A tyrosine on a short helix stood amid the site that a nanobody was modelled to recognize on its target, a Cupin 2 conserved barrel domain-containing protein.

The target sequence was: MSLQNILQTFAVINPNKQVSTEIADSSLYQRLNEDYNSFKGCELVSCYTFDKDWDSWEIHPAGDELVILMSGLVTFVIESGVETRETCLSKPGDYVVVPKGHWHTARLSKSSTVLFITPGEDTQHRSA

The starting nanobody was: QVQLVETGGGLVQPGGSLKLSCAASGSSISNLLMGWYRQAPGKQRELVATMLLDGDTLSEDSVKGRFTISRDNAKNTVYLQMNSLKPEDTAVYYCNAGDPRQIGILYWGQGTQVTVSS

Modelled complex:
């Protein structure tokens, strides 16, 4: 087993609870789709540093997403029916669960590093 | 929508150099997984070089030390510096962008031809 850094190499948890490592290069999405049965039943463990508000909304129809602040200050805006809720992650280790099938986006006050555990099957986006 | 336009391809002699550019619009490249791919006739498209989210870069073994990916965030442009070119580097070169927030969606440029011959 070798040392990995989640900022460079993501992890895929398959339906059998086995973990594969995937370098976060520009071919990542193609590999996730092709090598994991269109990502059915899989979870992606990923980590990103953001400097600006997201310019799109996301939805994960396949399951809940776990969103964990590693550093910085990020507000997640989550739609629930006709209402939206804002949850501010301000301390390292703060987290929120984004429920299956809920559109969400992020607003940042400063550069922030966020860890995600995402049921990536059939994830969709729309413009903010 | 993200759009990518490659320029800088051409005909070059073995040992020569070229610098490819990939101008992006529709999103900031600082939020994207940017990479360069190539496709030789009759072959599958292959990754050449990529920029990781933390700013580190990786290159395929066959071009390591010869090709360098870089970016200019102010111009929203990614570059591929190609040195010590060989005939086997002949291919159409494509820029692509993966949005790490959009699993299953990739954006591709139109490609630019690089031909290395005597």
């Amino acid at each position: 087993m070798s040392l990995q850094n989640i900022l460079q190499t993501f992890a895929v948890i398959n339906p059998n609870k086995q973990v594969s490592t995937e370098i976060a290069d520009s071919s990542l999405y193609q590999r996730l789709n092709e090598d994991y049965n269109s990502f059915k039943g899989c979870e992606l463990v990923s980590c990103y540093t953001f400097d600006k508000d997201w310019d799109s909304w996301e939805i994960h129809p396949a399951g809940d997403e776990l969103v964990i602040l590693m550093s910085g200050l990020v507000t997640f805006v989550i739609e629930s029916g006709v209402e939206t809720r804002e949850t501010c992650l301000s301390k390292p280790g703060d987290y929120v669960v984004v429920p299956k099938g809920h559109w969400h986006t992020a607003r940042l006050s400063k550069s922030s590093t966020v860890l995600f555990i995402t049921p990536g099957e059939d994830t969709q986006h729309r413009s903010a | 929508q993200v759009q990518l336009v490659e320029t800088g391809g051409g005909l070059v002699q073995p040992g020569g150099s070229l610098k490819l550019s990939c101008a992006a619009s529709g999103s900031s490249i600082s939020n994207l997984l940017m990479g360069w791919y190539r496709q030789a006739p009759g072959k599958q498209r292959e990754l050449v070089a990529t920029m990781l989210l933390d700013g580190d870069t990786l290159s395929e073994d066959s071009v390591k030390g010869r090709f360098t990916i870089s970016r200019d965030n102010a111009k929203n442009t990614v570059y591929l510096q190609m040195n010590s070119l060989k005939p086997e580097d002949t291919a159409v070169y494509y820029c692509n962008a993966g949005d790490p927030r959009q699993i299953g969606i990739l954006y591709w440029g139109q490609g630019t031809q690089v031909t290395v011959s005597s």

That tyrosine, target Y29, faced the binder's CDR3 loop. Numbering runs sequentially along each chain and follows no antibody scheme. All structures and binding outcomes here were computed, and none came from an assay.

Carrying G104Q, the binder was predicted to bind less well than the starting design, which remained the current lead. This CDR3 glycine had only grazed target Y29, and the glutamine variant could not be reliably placed. There may have been little room for a side chain.

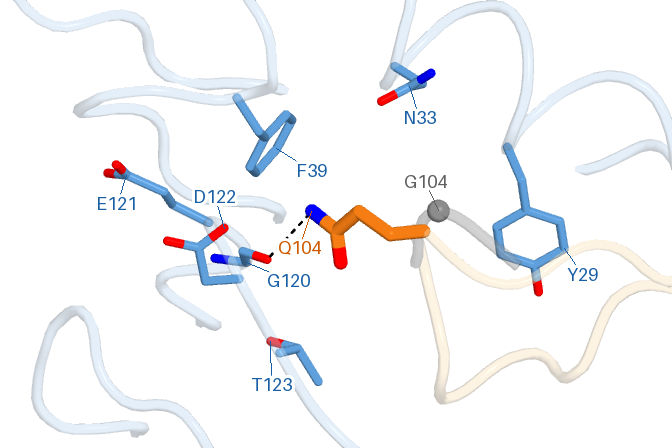
G104Q is shown near target Y29, N33 and F39, with the old side chain gray, the new one orange and target residues blue. The close-ups each come from a single predicted structure, whose polar contacts are dashed; the description keeps to bonds found in a majority of the models.

The predicted effect of P100G was highly favorable, and this variant became the current lead. The CDR3 proline had rested against target Y48, its backbone hydrogen-bonded to Y29 and Y48. Glycine only brushed them, but binder L33 gained packing against target L28. A more flexible loop may have let the surrounding interface settle.

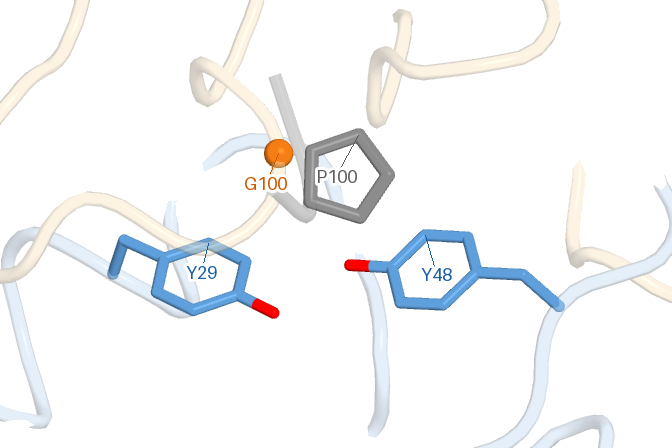
P100G is shown with target Y29 and Y48.

Together, M34Q and L106Y decreased the binder's computed affinity and were dropped. Position 34 in CDR1 still skimmed target S26, and position 106 in CDR3 still lay against target Q30, so the contacts left the loss unexplained.

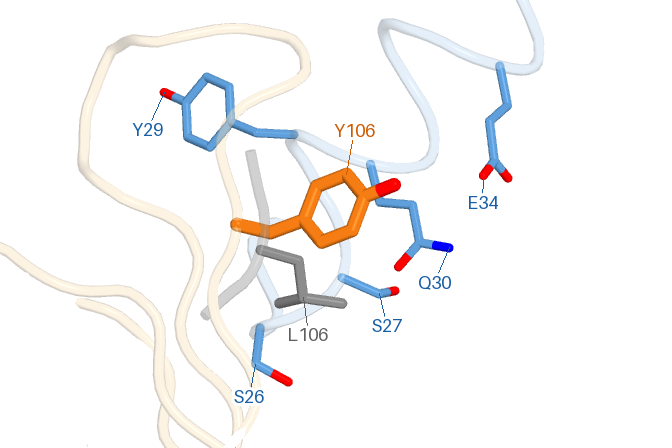
L106Y is shown with target S27, Y29 and Q30.

The predicted affinity of the L52G variant came out far behind that of the current lead. The CDR2 leucine had nestled against target Q8 and I23, and without it no dependable binding arrangement emerged. Its nonpolar bulk probably helped seat the loop.

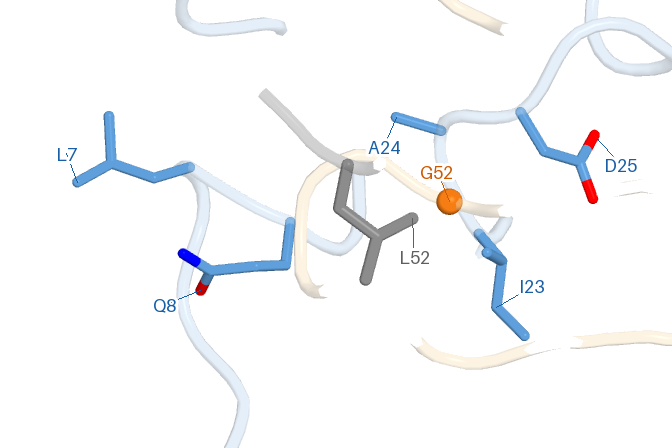
L52G is shown with target Q8, I23 and D25.

Binding after I105V was predicted to be stronger, and the change was kept. Isoleucine and the smaller valine both made only glancing contact with target Y29 from CDR3, which offered no explanation for the gain.

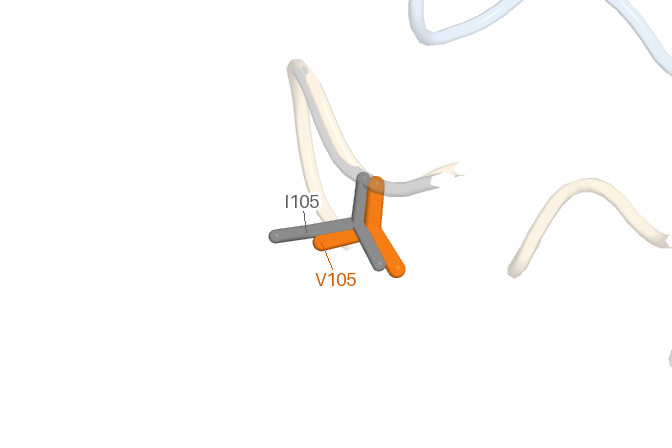
I105V is shown with no target residue near enough to draw.

With N96S, modelled binding came out weaker than for the current lead. Both CDR3 residues hydrogen-bonded to target S26, and binder L106 even gained packing there. The shorter serine may have made the bond with poorer geometry.

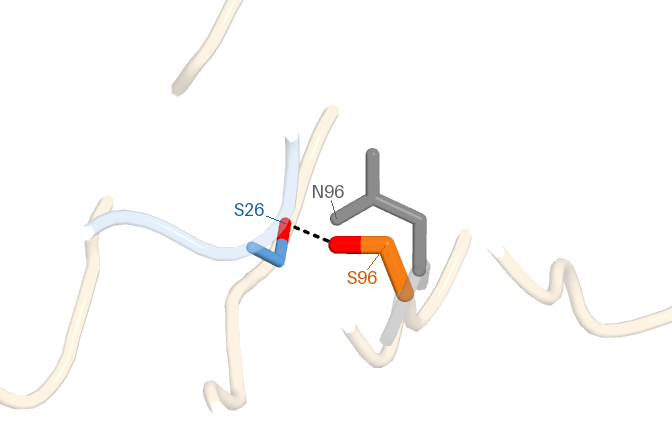
N96S is shown with target S26.

Carrying M34T and L58W, the binder was greatly impaired in predicted binding. Position 34 stayed marginal, while tryptophan in CDR2 lost the leucine's packing against target I23 and found no lasting partner. A backbone hydrogen bond between binder G98 and target S26 also disappeared. Neither change could be blamed alone.

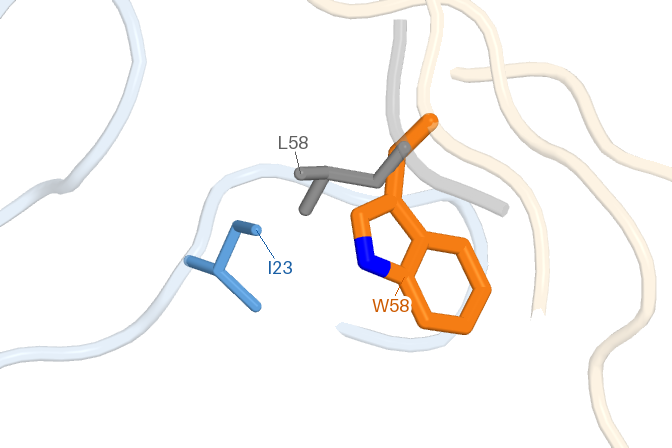
L58W is shown with target I23.

The computed effect of R101S was roughly neutral, leaving the current lead in place. The CDR3 arginine's salt bridges to target E58 and E65, and its packing against F116, gave way to a hydrogen bond with target H125. Binder S30 gained a bond to target D51, while binder L58 left target I23. The salt bridges may have done little more than repay the cost of stripping water from their charges.

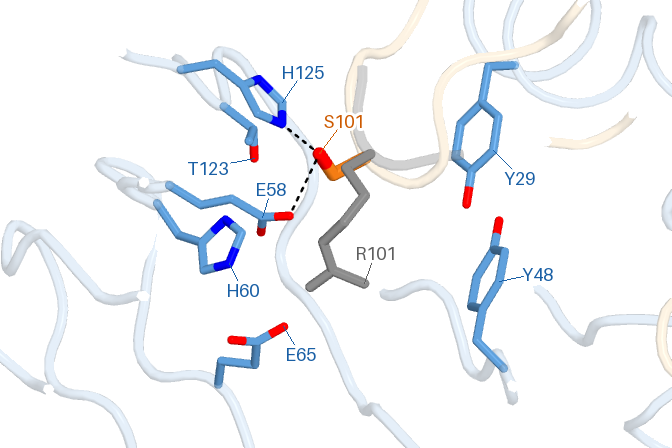
R101S is shown with target E58, E65 and H125.

Within CDR1, N31G and L33I together sharply decreased the predicted affinity. Glycine gave up a faint contact with target F50. Isoleucine kept target D25 and Y29 but traded L28 for A24 and S26. Its branching near the backbone may have fitted poorly, though glycine could also have loosened the loop.

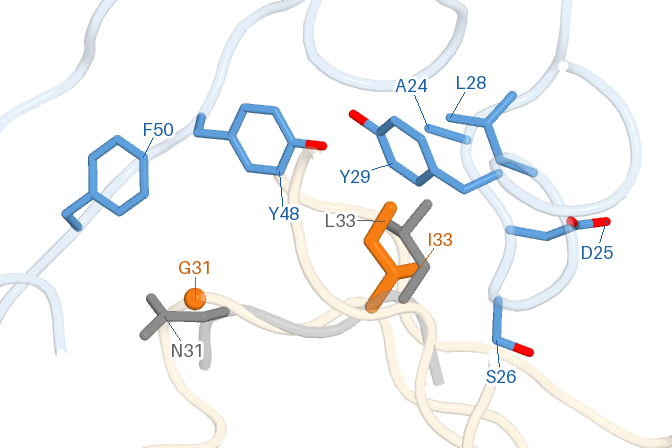
L33I and N31G are shown with target D25, L28, Y29 and F50.

The modelled affinity of the variant with L53W and G104N fell far behind the current lead's. Tryptophan kept the CDR2 leucine's contacts, adding packing against target L7 and a backbone hydrogen bond to T49, and further bonds formed elsewhere. However, position 104 lost its backbone bond to target Y29, binder L33 left target L28 and Y29, and binder L52 left target I23. The new contacts apparently could not replace that fit.

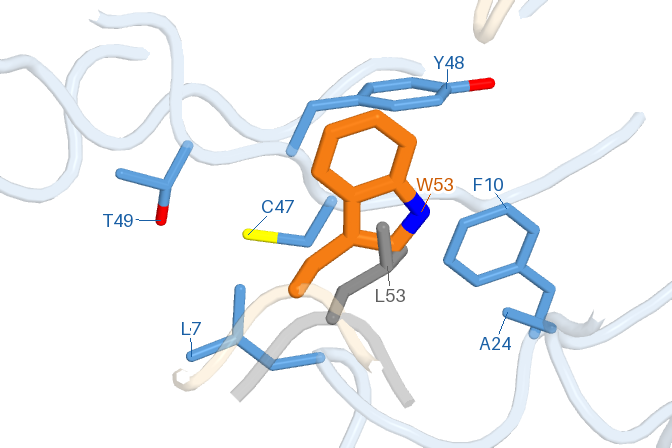
L53W is shown with target L7, F10, Y48 and T49.

Binding after G35E and M51T was predicted to be much weaker. The original residues had lightly touched target S26 and A24, respectively, and the variant gave no trustworthy model of the complex. Both positions usually help form a nanobody's folded body, so the damage may have been internal.

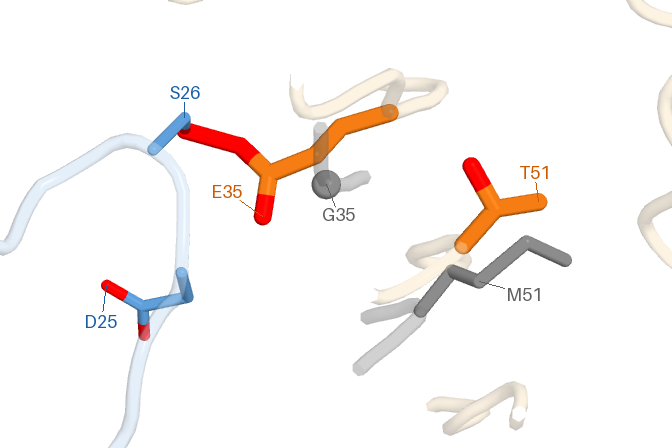
G35E and M51T are shown with target D25 and S26.

With L33R, computed binding came out far weaker than for the current lead. Leucine had sat against target D25, L28 and Y29. Arginine hydrogen-bonded to the D25 backbone but abandoned the other two. Despite new bonds elsewhere, the backbone links from binder L53 to target L7 and binder G98 to target S26 broke. A long, charged side chain seemed ill suited to this partly nonpolar niche.

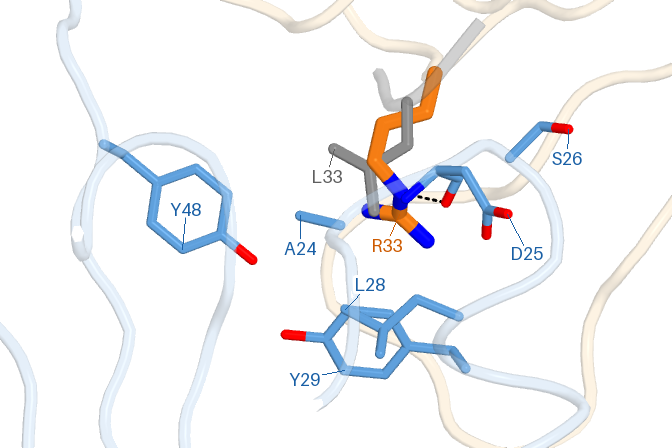
L33R is shown with target D25, L28 and Y29.

Carrying N31E and R101S, the binder improved in predicted binding and became the current lead. Where asparagine had grazed target F50, glutamate lay against F50 and W54 and hydrogen-bonded to the backbone of target D55, despite their like charges. Serine again exchanged the salt bridges for a bond to target H125, and binder L33 gained target Y48. Since R101S alone had been about neutral, the gain probably arose from position 31, alone or in concert with it.

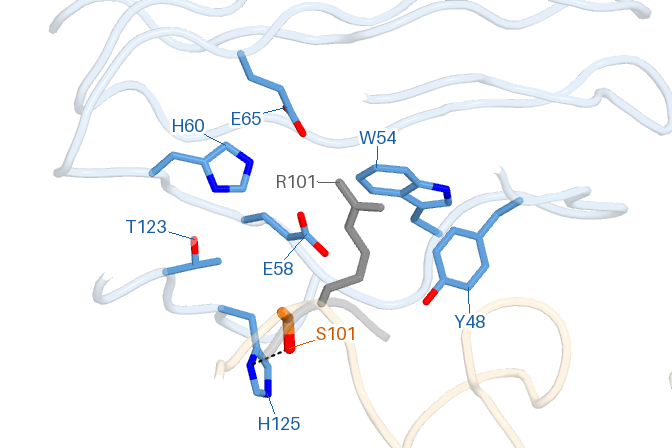
R101S is shown with target W54, E58 and H125.

The predicted effect of G100P, which restored the original proline, was highly unfavorable. Proline regained its packing against target Y48, but the binder shifted. Its E31 lost contact with target W54 and the bond to D55, and approached the like charge of target D51. This again suggested that glycine's freedom mattered more than proline's local contact.

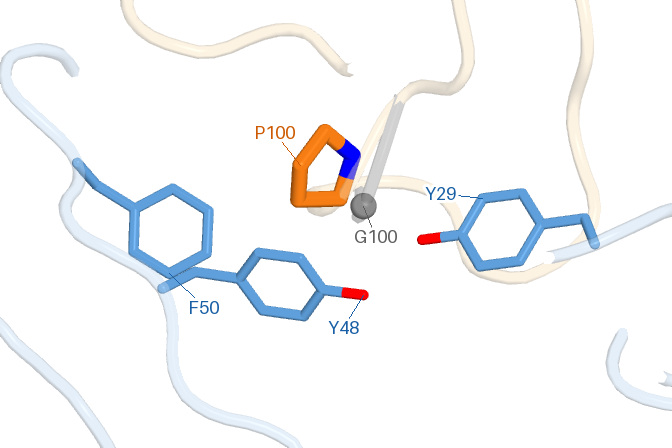
G100P is shown with target Y29, Y48 and F50, the old binder overlaid on the new pose.

Within the binder, L106E decreased the expected affinity. Leucine had spanned target S27 and Q30, whereas glutamate retained only Q30. A carboxylate, which favors water, was probably a poorer cover for this helix surface.

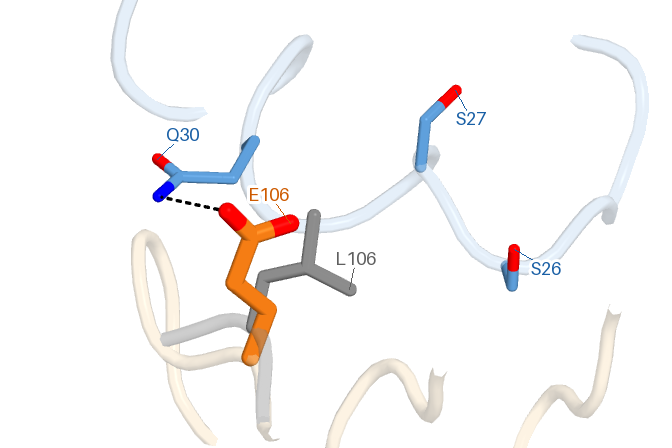
L106E is shown with target S26, S27 and Q30.

The predicted affinity of the variant with G104R and Y107W came out far behind the current lead's, with no convincing placement on the target. Glycine had bonded backbone to backbone with target Y29, while binder Y107 had lacked a stable contact. Crowding at 104 would fit the earlier replacements there, although the tryptophan may have contributed.

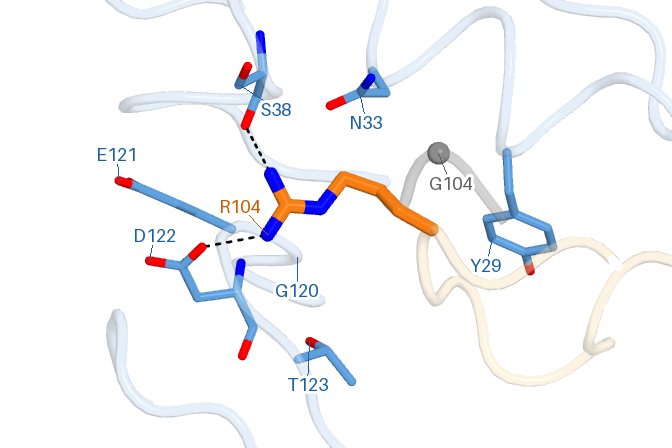
G104R is shown with target Y29, N33 and G120.

Binding after E31R and I103F was modelled as stronger, and both changes were kept. Arginine preserved the packing against target F50 and W54, and replaced the contact with acidic D55 by a hydrogen bond to target S56 and a salt bridge to E58. In CDR3, phenylalanine retained target Y29, L32, F39 and G120 while exchanging N33 for L44. Binder S101 lost its bond to target H125. Better charge matching, fuller nonpolar packing or both could explain the gain.

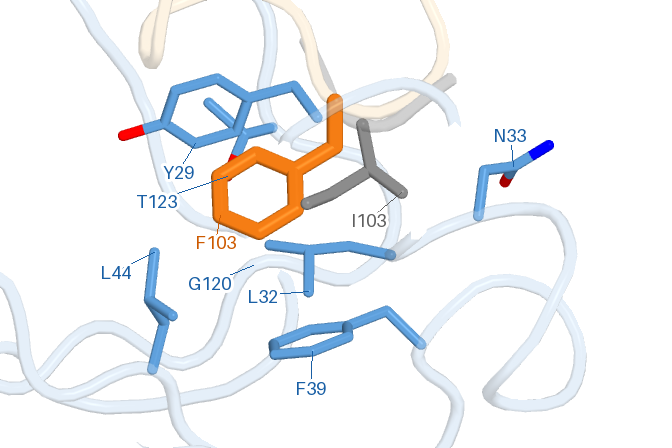
I103F is shown with target Y29, L32, F39 and L44.

With L53Y, predicted binding came out much weaker than for the current lead. Tyrosine still met target F10 and Y48 but lost the leucine's packing and backbone bond with target L7. The binder moved, pulling its R31 away from target F50, W54 and S56. The ring was probably too bulky for the existing fit.

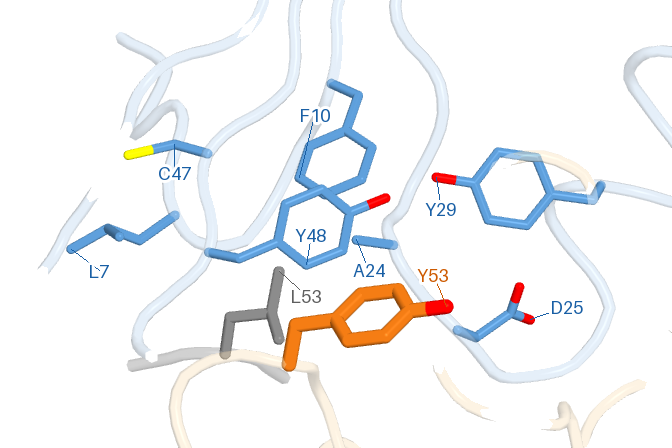
L53Y is shown with target L7, F10, A24 and Y48.

The best design overall thus carried N31R, P100G, R101S, I103F and I105V. It was predicted to bind far better than the start, through a confidently modelled interface.

Its sequence was: QVQLVETGGGLVQPGGSLKLSCAASGSSISRLLMGWYRQAPGKQRELVATMLLDGDTLSEDSVKGRFTISRDNAKNTVYLQMNSLKPEDTAVYYCNAGDGSQFGVLYWGQGTQVTVSS

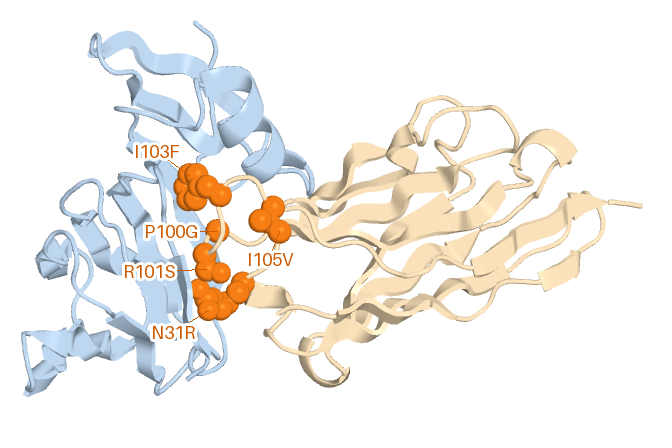
The final complex is shown with the target pale blue, the binder pale orange and side chains differing from the start as orange spheres.

Against this target, the predictions favored well-fitted nonpolar side chains. Binder L33 lay against target L28, Y29 and Y48, binder L52 and L58 against target I23, binder L53 against target L7, F10 and Y48, and binder L106 along the helix. Favored as a pair were phenylalanine at 103, in the hydrophobic pocket beside target Y29, and arginine at 31, reaching across target F50 and W54 to E58. The models also preferred glycine at binder positions 100 and 104, valine at 105, and asparagine at 96 facing target S26, while the salt bridges from 101 were dispensable.

The predictions argued against proline at binder position 100, removing the side chain at 52, a large ring at 53, arginine at 33, glutamate at 106 and added bulk at 104. Extra hydrogen bonds did not rescue variants that lost the backbone links to target L7, S26 or Y29.